# Stepwise mutation of a nanobody against a NIPSNAP family protein

The target is a NIPSNAP family protein from Chloroflexota: MVIYNMRIYDLKPGKLEEYMSAMREVAVPLRREYGVPLAGWFYTEIGSINRIYHIWAYKDLEHYEQKKEEVYTDPRWVNEYIPRVLPLIESQYDQMVKSADFWNGFSEDTAFESD

The starting binder is a nanobody, numbered sequentially along its chain: QWQLVESGGGLVQAGGSLRLSCTASGFSKGIYLTGWYRQTAGNEREWVAFIFVTGSTNYADSVKGRFTISRDNAKNTVYLQMNSLKPEDTAVYYCATSDPDNPFSLSWGQGTPVTVSS

Predicted complex (target, then binder):
């Protein structure tokens, strides 16, 4: 059953583009390589400025734990991504969620194929 | 309860050395990274060095070649060996750690002051 990791970060003022550059250059391609599809990526237009929302899909909790370990220990994540982005983040919140039955979401058959 | 206990700060002459220690306990999810930040008067905390669960290390440019971060897994202790200290290194040094579920959510120590006199 597909499950989603919803991540909500508050960035330091003025750091959105710098964070998005690191995400675009490192985190998105790396997760794609590991077969972890992006389900959504948003930032606040009106309201809590400097807040981002990004959502990643997993086959189940075991897949989430496996891919988390693989991504978070990959040399590109550790040596390039973390040093670039950790100074930009004020706070982090995340949770595992499921999609409602009236929203189509991702299927296990095709969503997790590597590029 | 988790705890981070810092030690090793103090007064030292320029060119001297100090070793900071950070002992962690009570982190049931484990530790993903441990690092050191420092803060000078009137400025934001700045990153100094990190050591990751993999053993990989990263250093800020201002401390490369002078500072070494290391870990003793048997003692759950991370060390920051600070050599060739300069007056610019004067700061309160904070240990910080995260767990594998929340790598960007840091838990902070109380801070240990370091003064480097010229």
């Amino acid at each position: 059953m597909v499950i989603y990791n919803m991540r909500i970060y508050d960035l330091k003022p003025g750091k959105l583009e710098e964070y998005m550059s690191a995400m675009r250059e490192v985190a998105v391609p790396l997760r794609r390589e590991y077969g972890v599809p992006l389900a959504g990526w948003f930032y606040t237009e009106i309201g809590s400025i400097n807040r981002i929302y990004h959502i990643w899909a997993y086959k189940d909790l075991e897949h989430y734990e496996q891919k988390k370990e693989e991504v978070y220990t990959d040399p590109r994540w550790v040596n390039e991504y973390i040093p670039r982005v950790l100074p930009l983040i004020e706070s982090q919140y995340d949770q595992m969620v499921k999609s409602a039955d009236f929203w189509n979401g991702f299927s296990e058959d095709t969503a997790f194929e590597s590029d | 309860q988790w705890q981070l206990v810092e030690s090793g700060g103090g007064l030292v002459q320029a060119g001297g050395s100090l070793r900071l220690s950070c002992t962690a306990s009570g982190f049931s999810k484990g530790i993903y990274l441990t690092g050191w930040y420092r803060q000078t008067a009137g400025n934001e905390r700045e990153w100094v060095a990190f050591i990751f669960v993999t053993g990989s290390t990263n250093y800020a440019d201002s401390v490369k070649g002078r500072f070494t971060i290391s870990r003793d897994n048997a003692k759950n202790t991370v060390y920051l060996q600070m050599n060739s200290l300069k007056p610019e290194d004067t700061a309160v040094y904070y240990c910080a750690t995260s767990d594998p579920d929340n790598p960007f959510s840091l838990s902070w120590g109380q801070g240990t002051p370091v003064t480097v006199s010229s």

All structures and binding outcomes here are predictions from a modelled interface, not measurements.

## 1. Binder positions 53 and 101

With isoleucine in place of Val53 in CDR2 and arginine in place of Asp101 in CDR3, the variant is predicted to bind far more weakly than the starting design, which is kept. No reliable complex emerges. Val53 only grazes target Thr73, whereas Asp101 forms a salt bridge with target Lys68, so the charge reversal is the likelier cause.

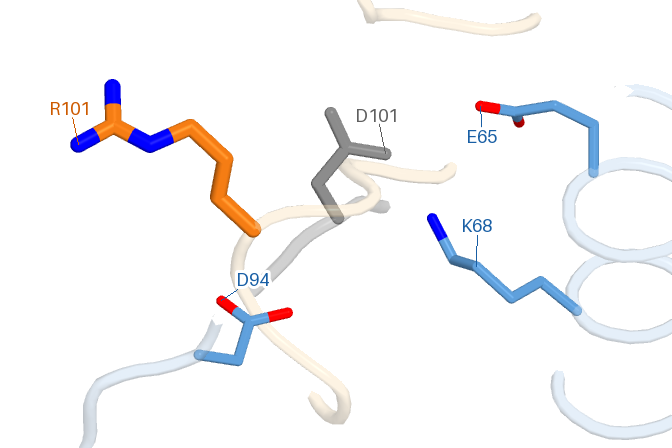
Arginine (orange) in place of Asp101 (gray), with target Glu65, Lys68 and Asp94 (blue). The close-ups each come from a single predicted structure, whose polar contacts are dashed; the description keeps to bonds found in a majority of the models.

## 2. Binder positions 32 and 104

If the binder takes arginine in place of Tyr32 in CDR1 and tyrosine in place of Phe104 in CDR3, predicted binding falls sharply, and neither is kept. The variant cannot be placed with confidence. Tyr32 originally lies against target Tyr72 and hydrogen-bonds to its backbone, while Phe104 fills a largely hydrophobic pocket including target Ile82, Val85, Leu86 and Ile89. Added polarity could disturb either site.

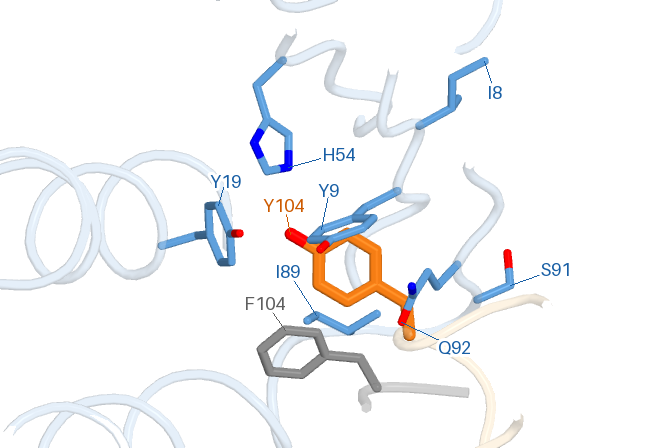
Tyrosine in place of Phe104, overlaid on the earlier pose, with target Tyr9, Ile89 and Gln92.

## 3. Binder positions 100 and 105

Methionine in place of Pro100 with glutamine in place of Ser105, both in CDR3, is a predicted improvement, and both are carried forward. Where proline only brushes the surface, Met100 rests against target Glu69 and Tyr72. Ser105 bonds to target Gln92 through its own backbone, whereas Gln105 bonds to that residue's backbone. Longer reach plausibly helps at either position.

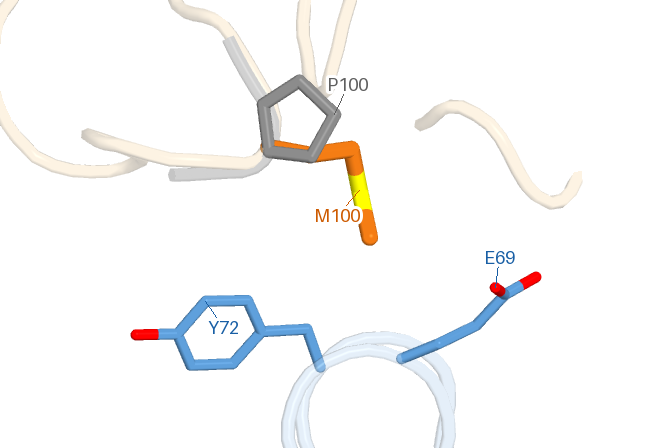
Methionine in place of Pro100, with target Glu69 and Tyr72.

## 4. Binder positions 52 and 104

The binder bearing leucine in place of both Phe52 in CDR2 and Phe104 is predicted to perform like the best design so far, which stands. Leu52 retains contact with target Val78 and Ile82, but Leu104 loses target Tyr9, Trp77 and Tyr81. New hydrophobic contacts from binder Leu33 and Phe50 may compensate.

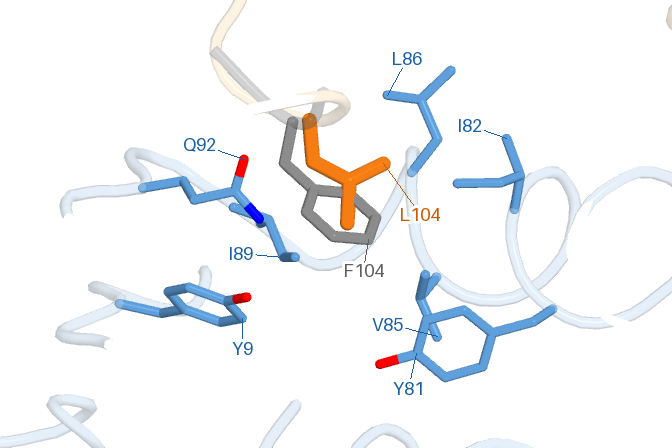
Leucine in place of Phe104, with target Tyr9, Tyr81, Ile82 and Leu86.

## 5. Binder positions 33 and 106

This step puts methionine in place of Leu33 in CDR1 and phenylalanine in place of Leu106 in CDR3. Predicted affinity improves, and both are kept. Met33 settles against target Ile82, which leucine scarcely reaches, and Phe106 maintains contact with target Leu86. Binder Asp101 also gains hydrogen bonds to target Arg7 and Tyr64, so both closer packing and a better seated loop may contribute.

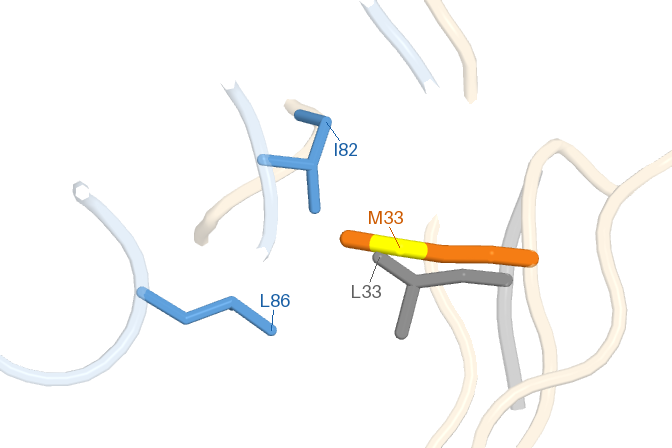
Methionine in place of Leu33, with target Ile82 and Leu86.

## 6. Binder positions 50 and 102

Valine in place of Phe50 in CDR2 with tyrosine in place of Asn102 in CDR3 looks like a setback in the prediction and is dropped. Val50 still meets target Leu86, but Tyr102 trades a hydrogen bond with target Gln92 for packing against target Asp94. The binder also loses its Met33 contact with target Ile82 and its Asp101 bond to target Tyr64, suggesting a shifted fit.

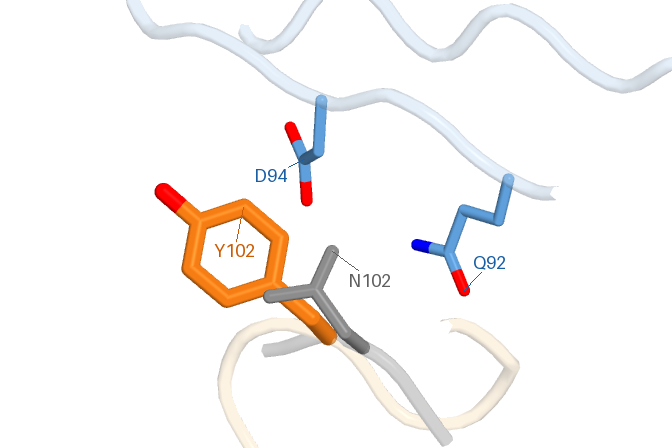
Tyrosine in place of Asn102, with target Gln92 and Asp94.

## 7. Binder positions 104 and 106

Against the best design so far, the variant with tyrosine in place of both Phe104 and Phe106 is predicted to be far weaker and is discarded. Tyr104 keeps the same pocket neighbours, while Tyr106 nearly leaves target Leu86. Burying a hydroxyl without a partner may be costly, which would also fit step 2, although neither step isolates Tyr104.

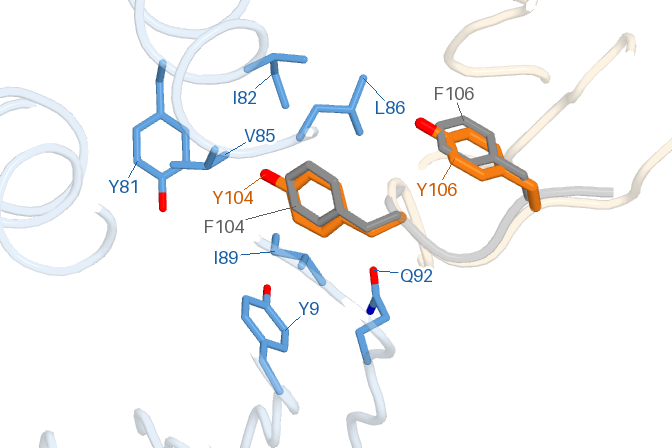
Tyrosines in place of Phe104 and Phe106, with target Ile82, Val85, Leu86 and Ile89.

## 8. Binder positions 101 and 102

With glutamate in place of Asp101 and threonine in place of Asn102, predicted binding stays flat, and the pair is not adopted. Glu101 preserves the salt bridge to target Lys68 and the bonds to target Arg7 and Tyr64, though it nears the like charge of target Asp94. Thr102 replaces a hydrogen bond to target Gln92 with packing. Retaining the carboxylate probably explains the tolerance.

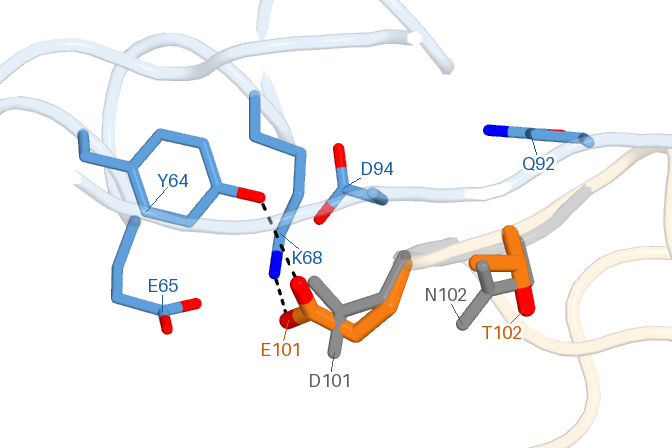
Glutamate and threonine in place of Asp101 and Asn102, with target Tyr64, Lys68 and Gln92.

## 9. Binder positions 101 and 106

Phenylalanine in place of Asp101 with histidine in place of Phe106 is a predicted setback and is not kept. Phe101 lies against target Tyr64 and Asp94 but gives up aspartate's salt bridge and hydrogen bonds. The more polar His106 hardly reaches target Leu86. Each mutation seems to remove chemistry suited to its surroundings.

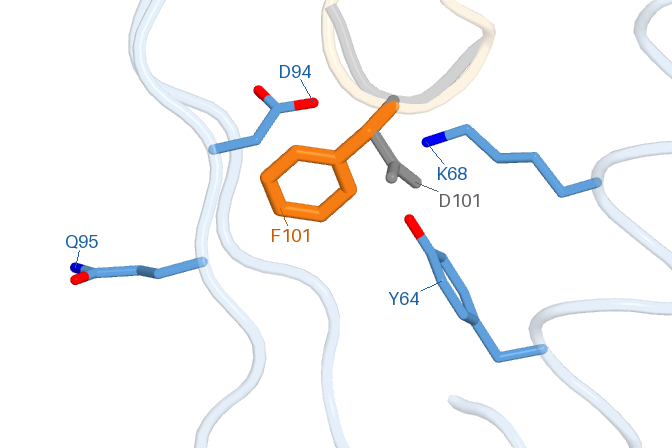
Phenylalanine in place of Asp101, with target Tyr64, Lys68 and Asp94.

## 10. Binder positions 104 and 106

The binder bearing leucine in place of Phe104 and methionine in place of Phe106 is predicted to underperform the best design so far and is set aside. Leu104 loses target Tyr9, and Met106 only skims target Leu86. Because Leu104 is tolerated in step 4, losing the ring at 106 may matter more, although the backgrounds differ.

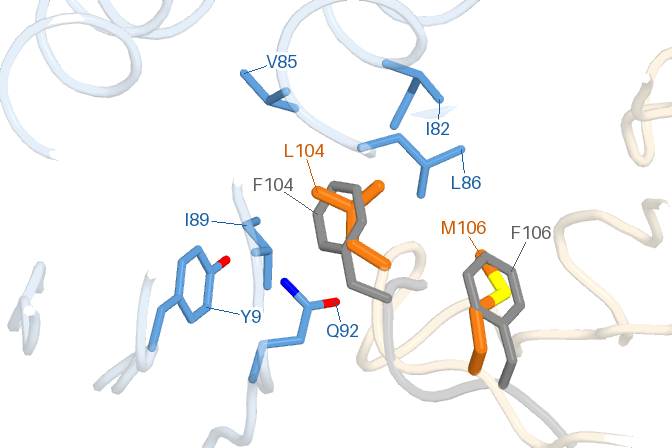
Leucine and methionine in place of Phe104 and Phe106, with target Tyr9, Leu86 and Ile89.

## 11. Binder positions 102 and 104

This step puts tyrosine in place of Asn102 and methionine in place of Phe104. Predicted affinity worsens, and neither is retained. Both positions lose their hydrogen bonds to target Gln92, and Met104 also loses target Tyr9 and Val85. A flexible chain probably fills this pocket less completely than a flat ring.

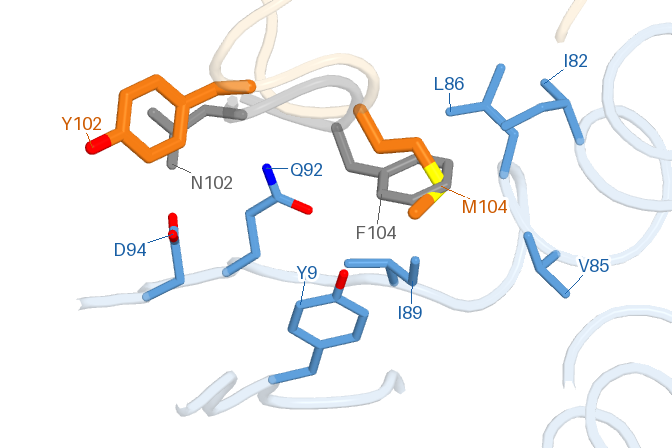
Tyrosine and methionine in place of Asn102 and Phe104, with target Tyr9, Val85, Gln92 and Asp94.

## 12. Binder positions 103 and 105

Aspartate in place of Pro103 with histidine in place of Gln105, both in CDR3, looks like a large loss of predicted binding and is rejected. Asp103 gains a salt bridge to target Arg7, but binder Asp101 loses its bonds to target Arg7 and Tyr64. His105 also gives up the bond to the backbone of target Gln92. Proline's rigidity may be what holds its neighbours in position.

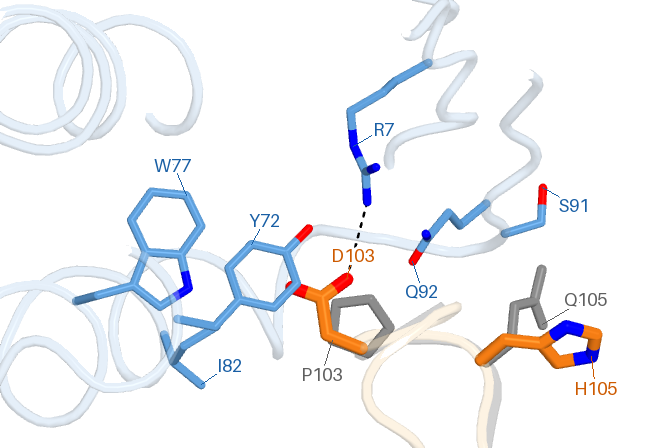
Aspartate and histidine in place of Pro103 and Gln105, with target Arg7, Tyr72 and Gln92.

## 13. Binder positions 103 and 104

Compared with the best design so far, the variant with glycine in place of Pro103 and leucine in place of Phe104 is predicted to be weaker and is dropped. Gly103 lacks proline's contact with target Tyr72, and Leu104 retains only target Ile82 and Leu86. Leucine reaches more of the pocket in steps 4 and 10, suggesting that glycine loosens the loop.

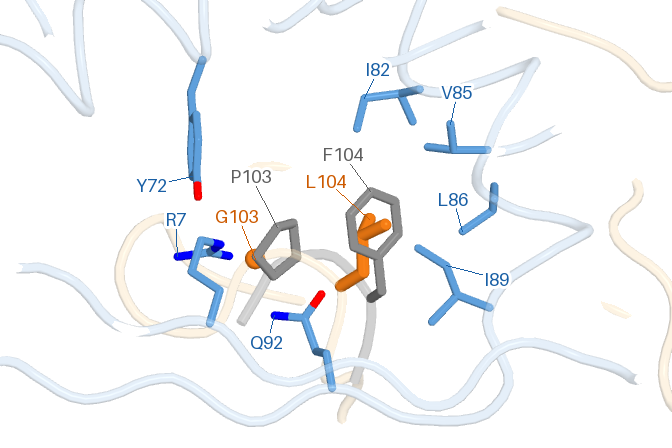
Glycine and leucine in place of Pro103 and Phe104, with target Tyr72, Ile82 and Leu86.

## 14. Binder positions 30 and 102

If the binder takes proline in place of Gly30 in CDR1 and threonine in place of Asn102, predicted binding rises, and both are carried forward. Thr102 exchanges a hydrogen bond for packing against target Gln92 and Asp94, and the binder's framework Trp47 reaches target Leu86. Position 30 has no consistent target contact before or after. Proline might stiffen CDR1, but the contacts cannot assign the credit.

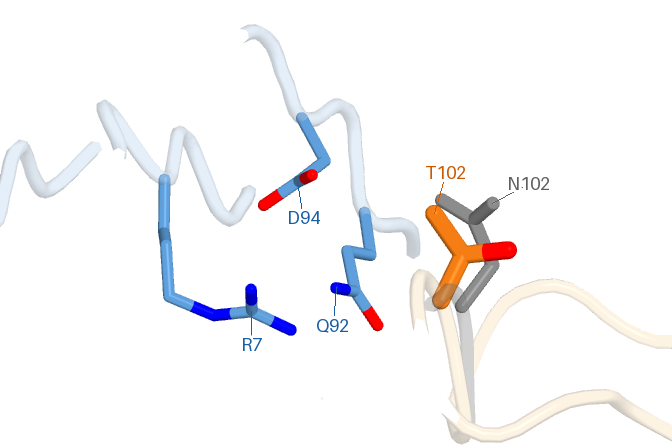
Threonine in place of Asn102, with target Arg7, Gln92 and Asp94.

## 15. Binder positions 101 and 102

Tyrosine in place of both Asp101 and Thr102 is predicted to be a severe setback and is discarded. Tyr101 hydrogen-bonds to target Glu65 and Tyr102 to the backbone of target Asp94, and both rings lie against the surface. The salt bridge to target Lys68 disappears, however, and the new contacts apparently cannot replace it.

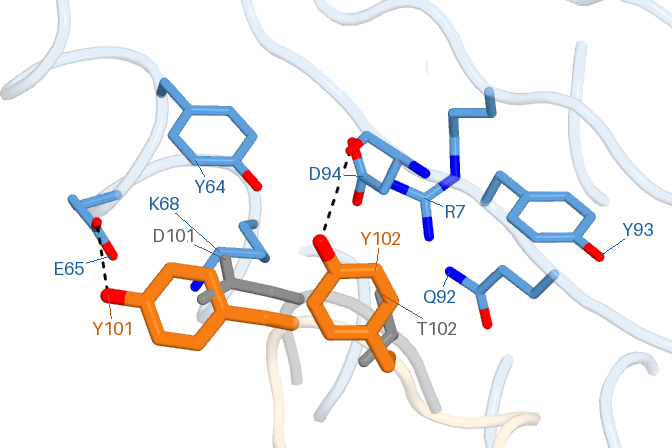
Tyrosines in place of Asp101 and Thr102, with target Glu65, Lys68 and Asp94.

## 16. Binder positions 32 and 101

The binder bearing phenylalanine in place of Tyr32 and tyrosine in place of Asp101 is predicted to fall far short of the best design so far, which stands. Phe32 adds contacts with target Trp77 and Ile82 but, lacking a hydroxyl, loses the bond to the backbone of target Tyr72. Tyr101 again forfeits the salt bridge. Extra packing seems a poor substitute for these polar interactions.

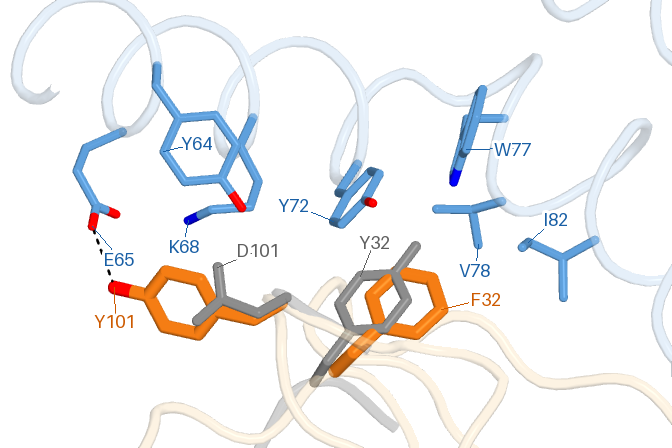
Phenylalanine and tyrosine in place of Tyr32 and Asp101, with target Lys68, Tyr72 and Trp77.

## 17. Binder positions 52 and 53

This step puts isoleucine in place of Phe52 and tyrosine in place of Val53. Predicted affinity improves, and both are kept. Tyr53 rests on target Thr73, which valine only grazes, and hydrogen-bonds to target Glu69. Ile52 keeps target Val78 but releases target Ile82, now met by binder Tyr32 and Phe50. The new bond and the repacking may both contribute.

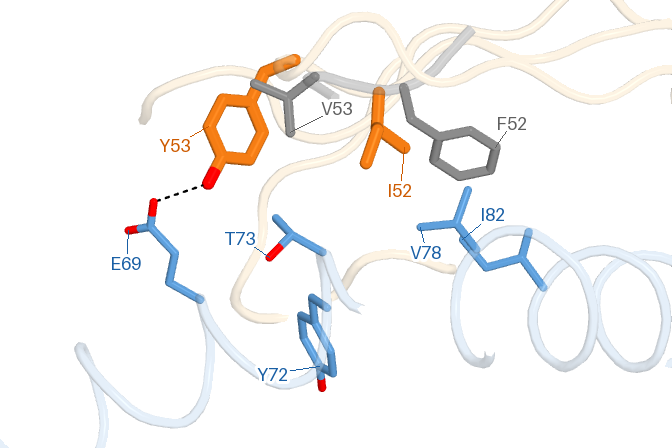
Isoleucine and tyrosine in place of Phe52 and Val53, with target Glu69, Thr73 and Val78.

## 18. Binder positions 57 and 58

Alanine in place of Thr57 with glycine in place of Asn58, both in CDR2, looks neutral in the prediction and is not adopted. The original residues only brush the surface around target Asn79, and their replacements make no lasting contact. This edge of the interface probably contributes little.

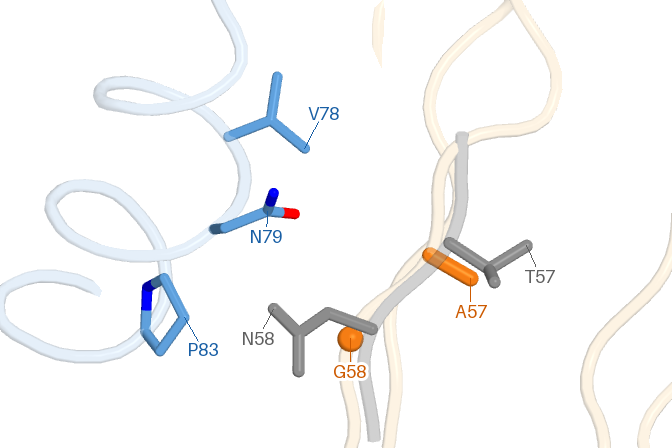
Alanine and glycine in place of Thr57 and Asn58, with target Val78, Asn79 and Pro83.

## 19. Binder positions 105 and 106

Against the best design so far, the variant with asparagine in place of Gln105 and leucine in place of Phe106 is predicted to be weaker and is not kept. Asn105 loses target Ser91 and bonds to target Gln92 through its own backbone, as serine does. Leu106 scarcely meets target Leu86. Both smaller side chains appear to lack the reach for these contacts.

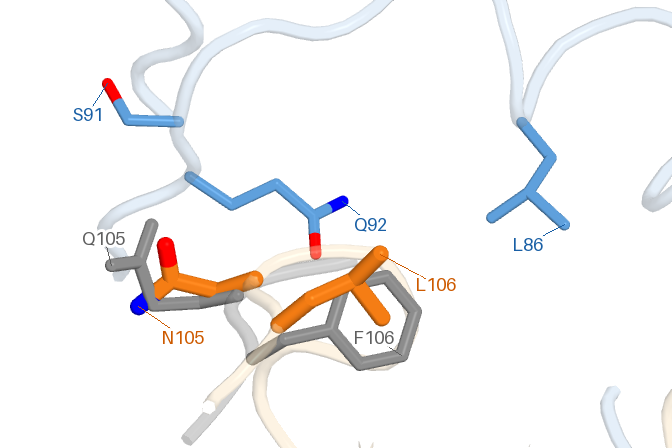
Asparagine and leucine in place of Gln105 and Phe106, with target Leu86, Ser91 and Gln92.

## The resulting design and what the predictions favor

The best design overall combines the mutations of steps 3, 5, 14 and 17 and is predicted to bind far better than the start, with a confidently modelled interface.

Its sequence is: QWQLVESGGGLVQAGGSLRLSCTASGFSKPIYMTGWYRQTAGNEREWVAFIIYTGSTNYADSVKGRFTISRDNAKNTVYLQMNSLKPEDTAVYYCATSDMDTPFQFSWGQGTPVTVSS

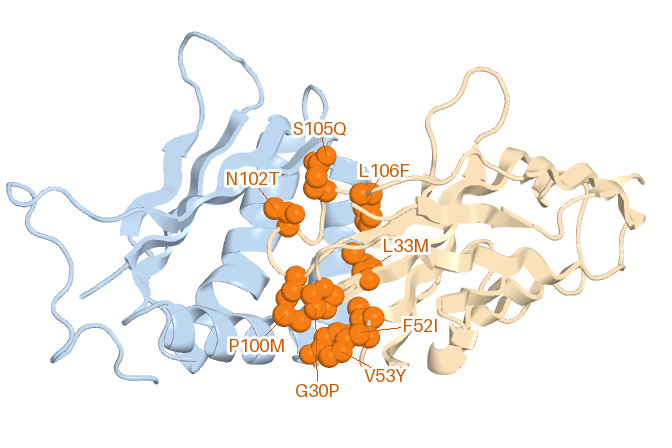
The final complex, with the target pale blue, the binder pale orange and the mutated side chains as orange spheres.

Since mutations come in pairs, preferences at single positions remain inferences. The predictions favor a CDR3 with an acidic anchor at 101, facing target Lys68 and Tyr64, and a hydrophobic anchor at 104, among target Ile82, Val85, Leu86 and Ile89. Phenylalanine suits that pocket, with leucine tolerated in one pairing. Around these anchors they favor binder Met100 and Pro103 against target Tyr72, a compact residue at 102, Gln105 reaching the backbone of target Gln92, and Phe106 over target Leu86.

In the other loops, they favor binder Tyr32 and Tyr53, which both pack and hydrogen-bond, and nonpolar side chains at 33, 50 and 52 along the target helix bearing Val78 and Ile82. They disfavor variants that remove the negative charge at 101, place tyrosine at 102 or 104, replace Pro103, or make 106 smaller or more polar.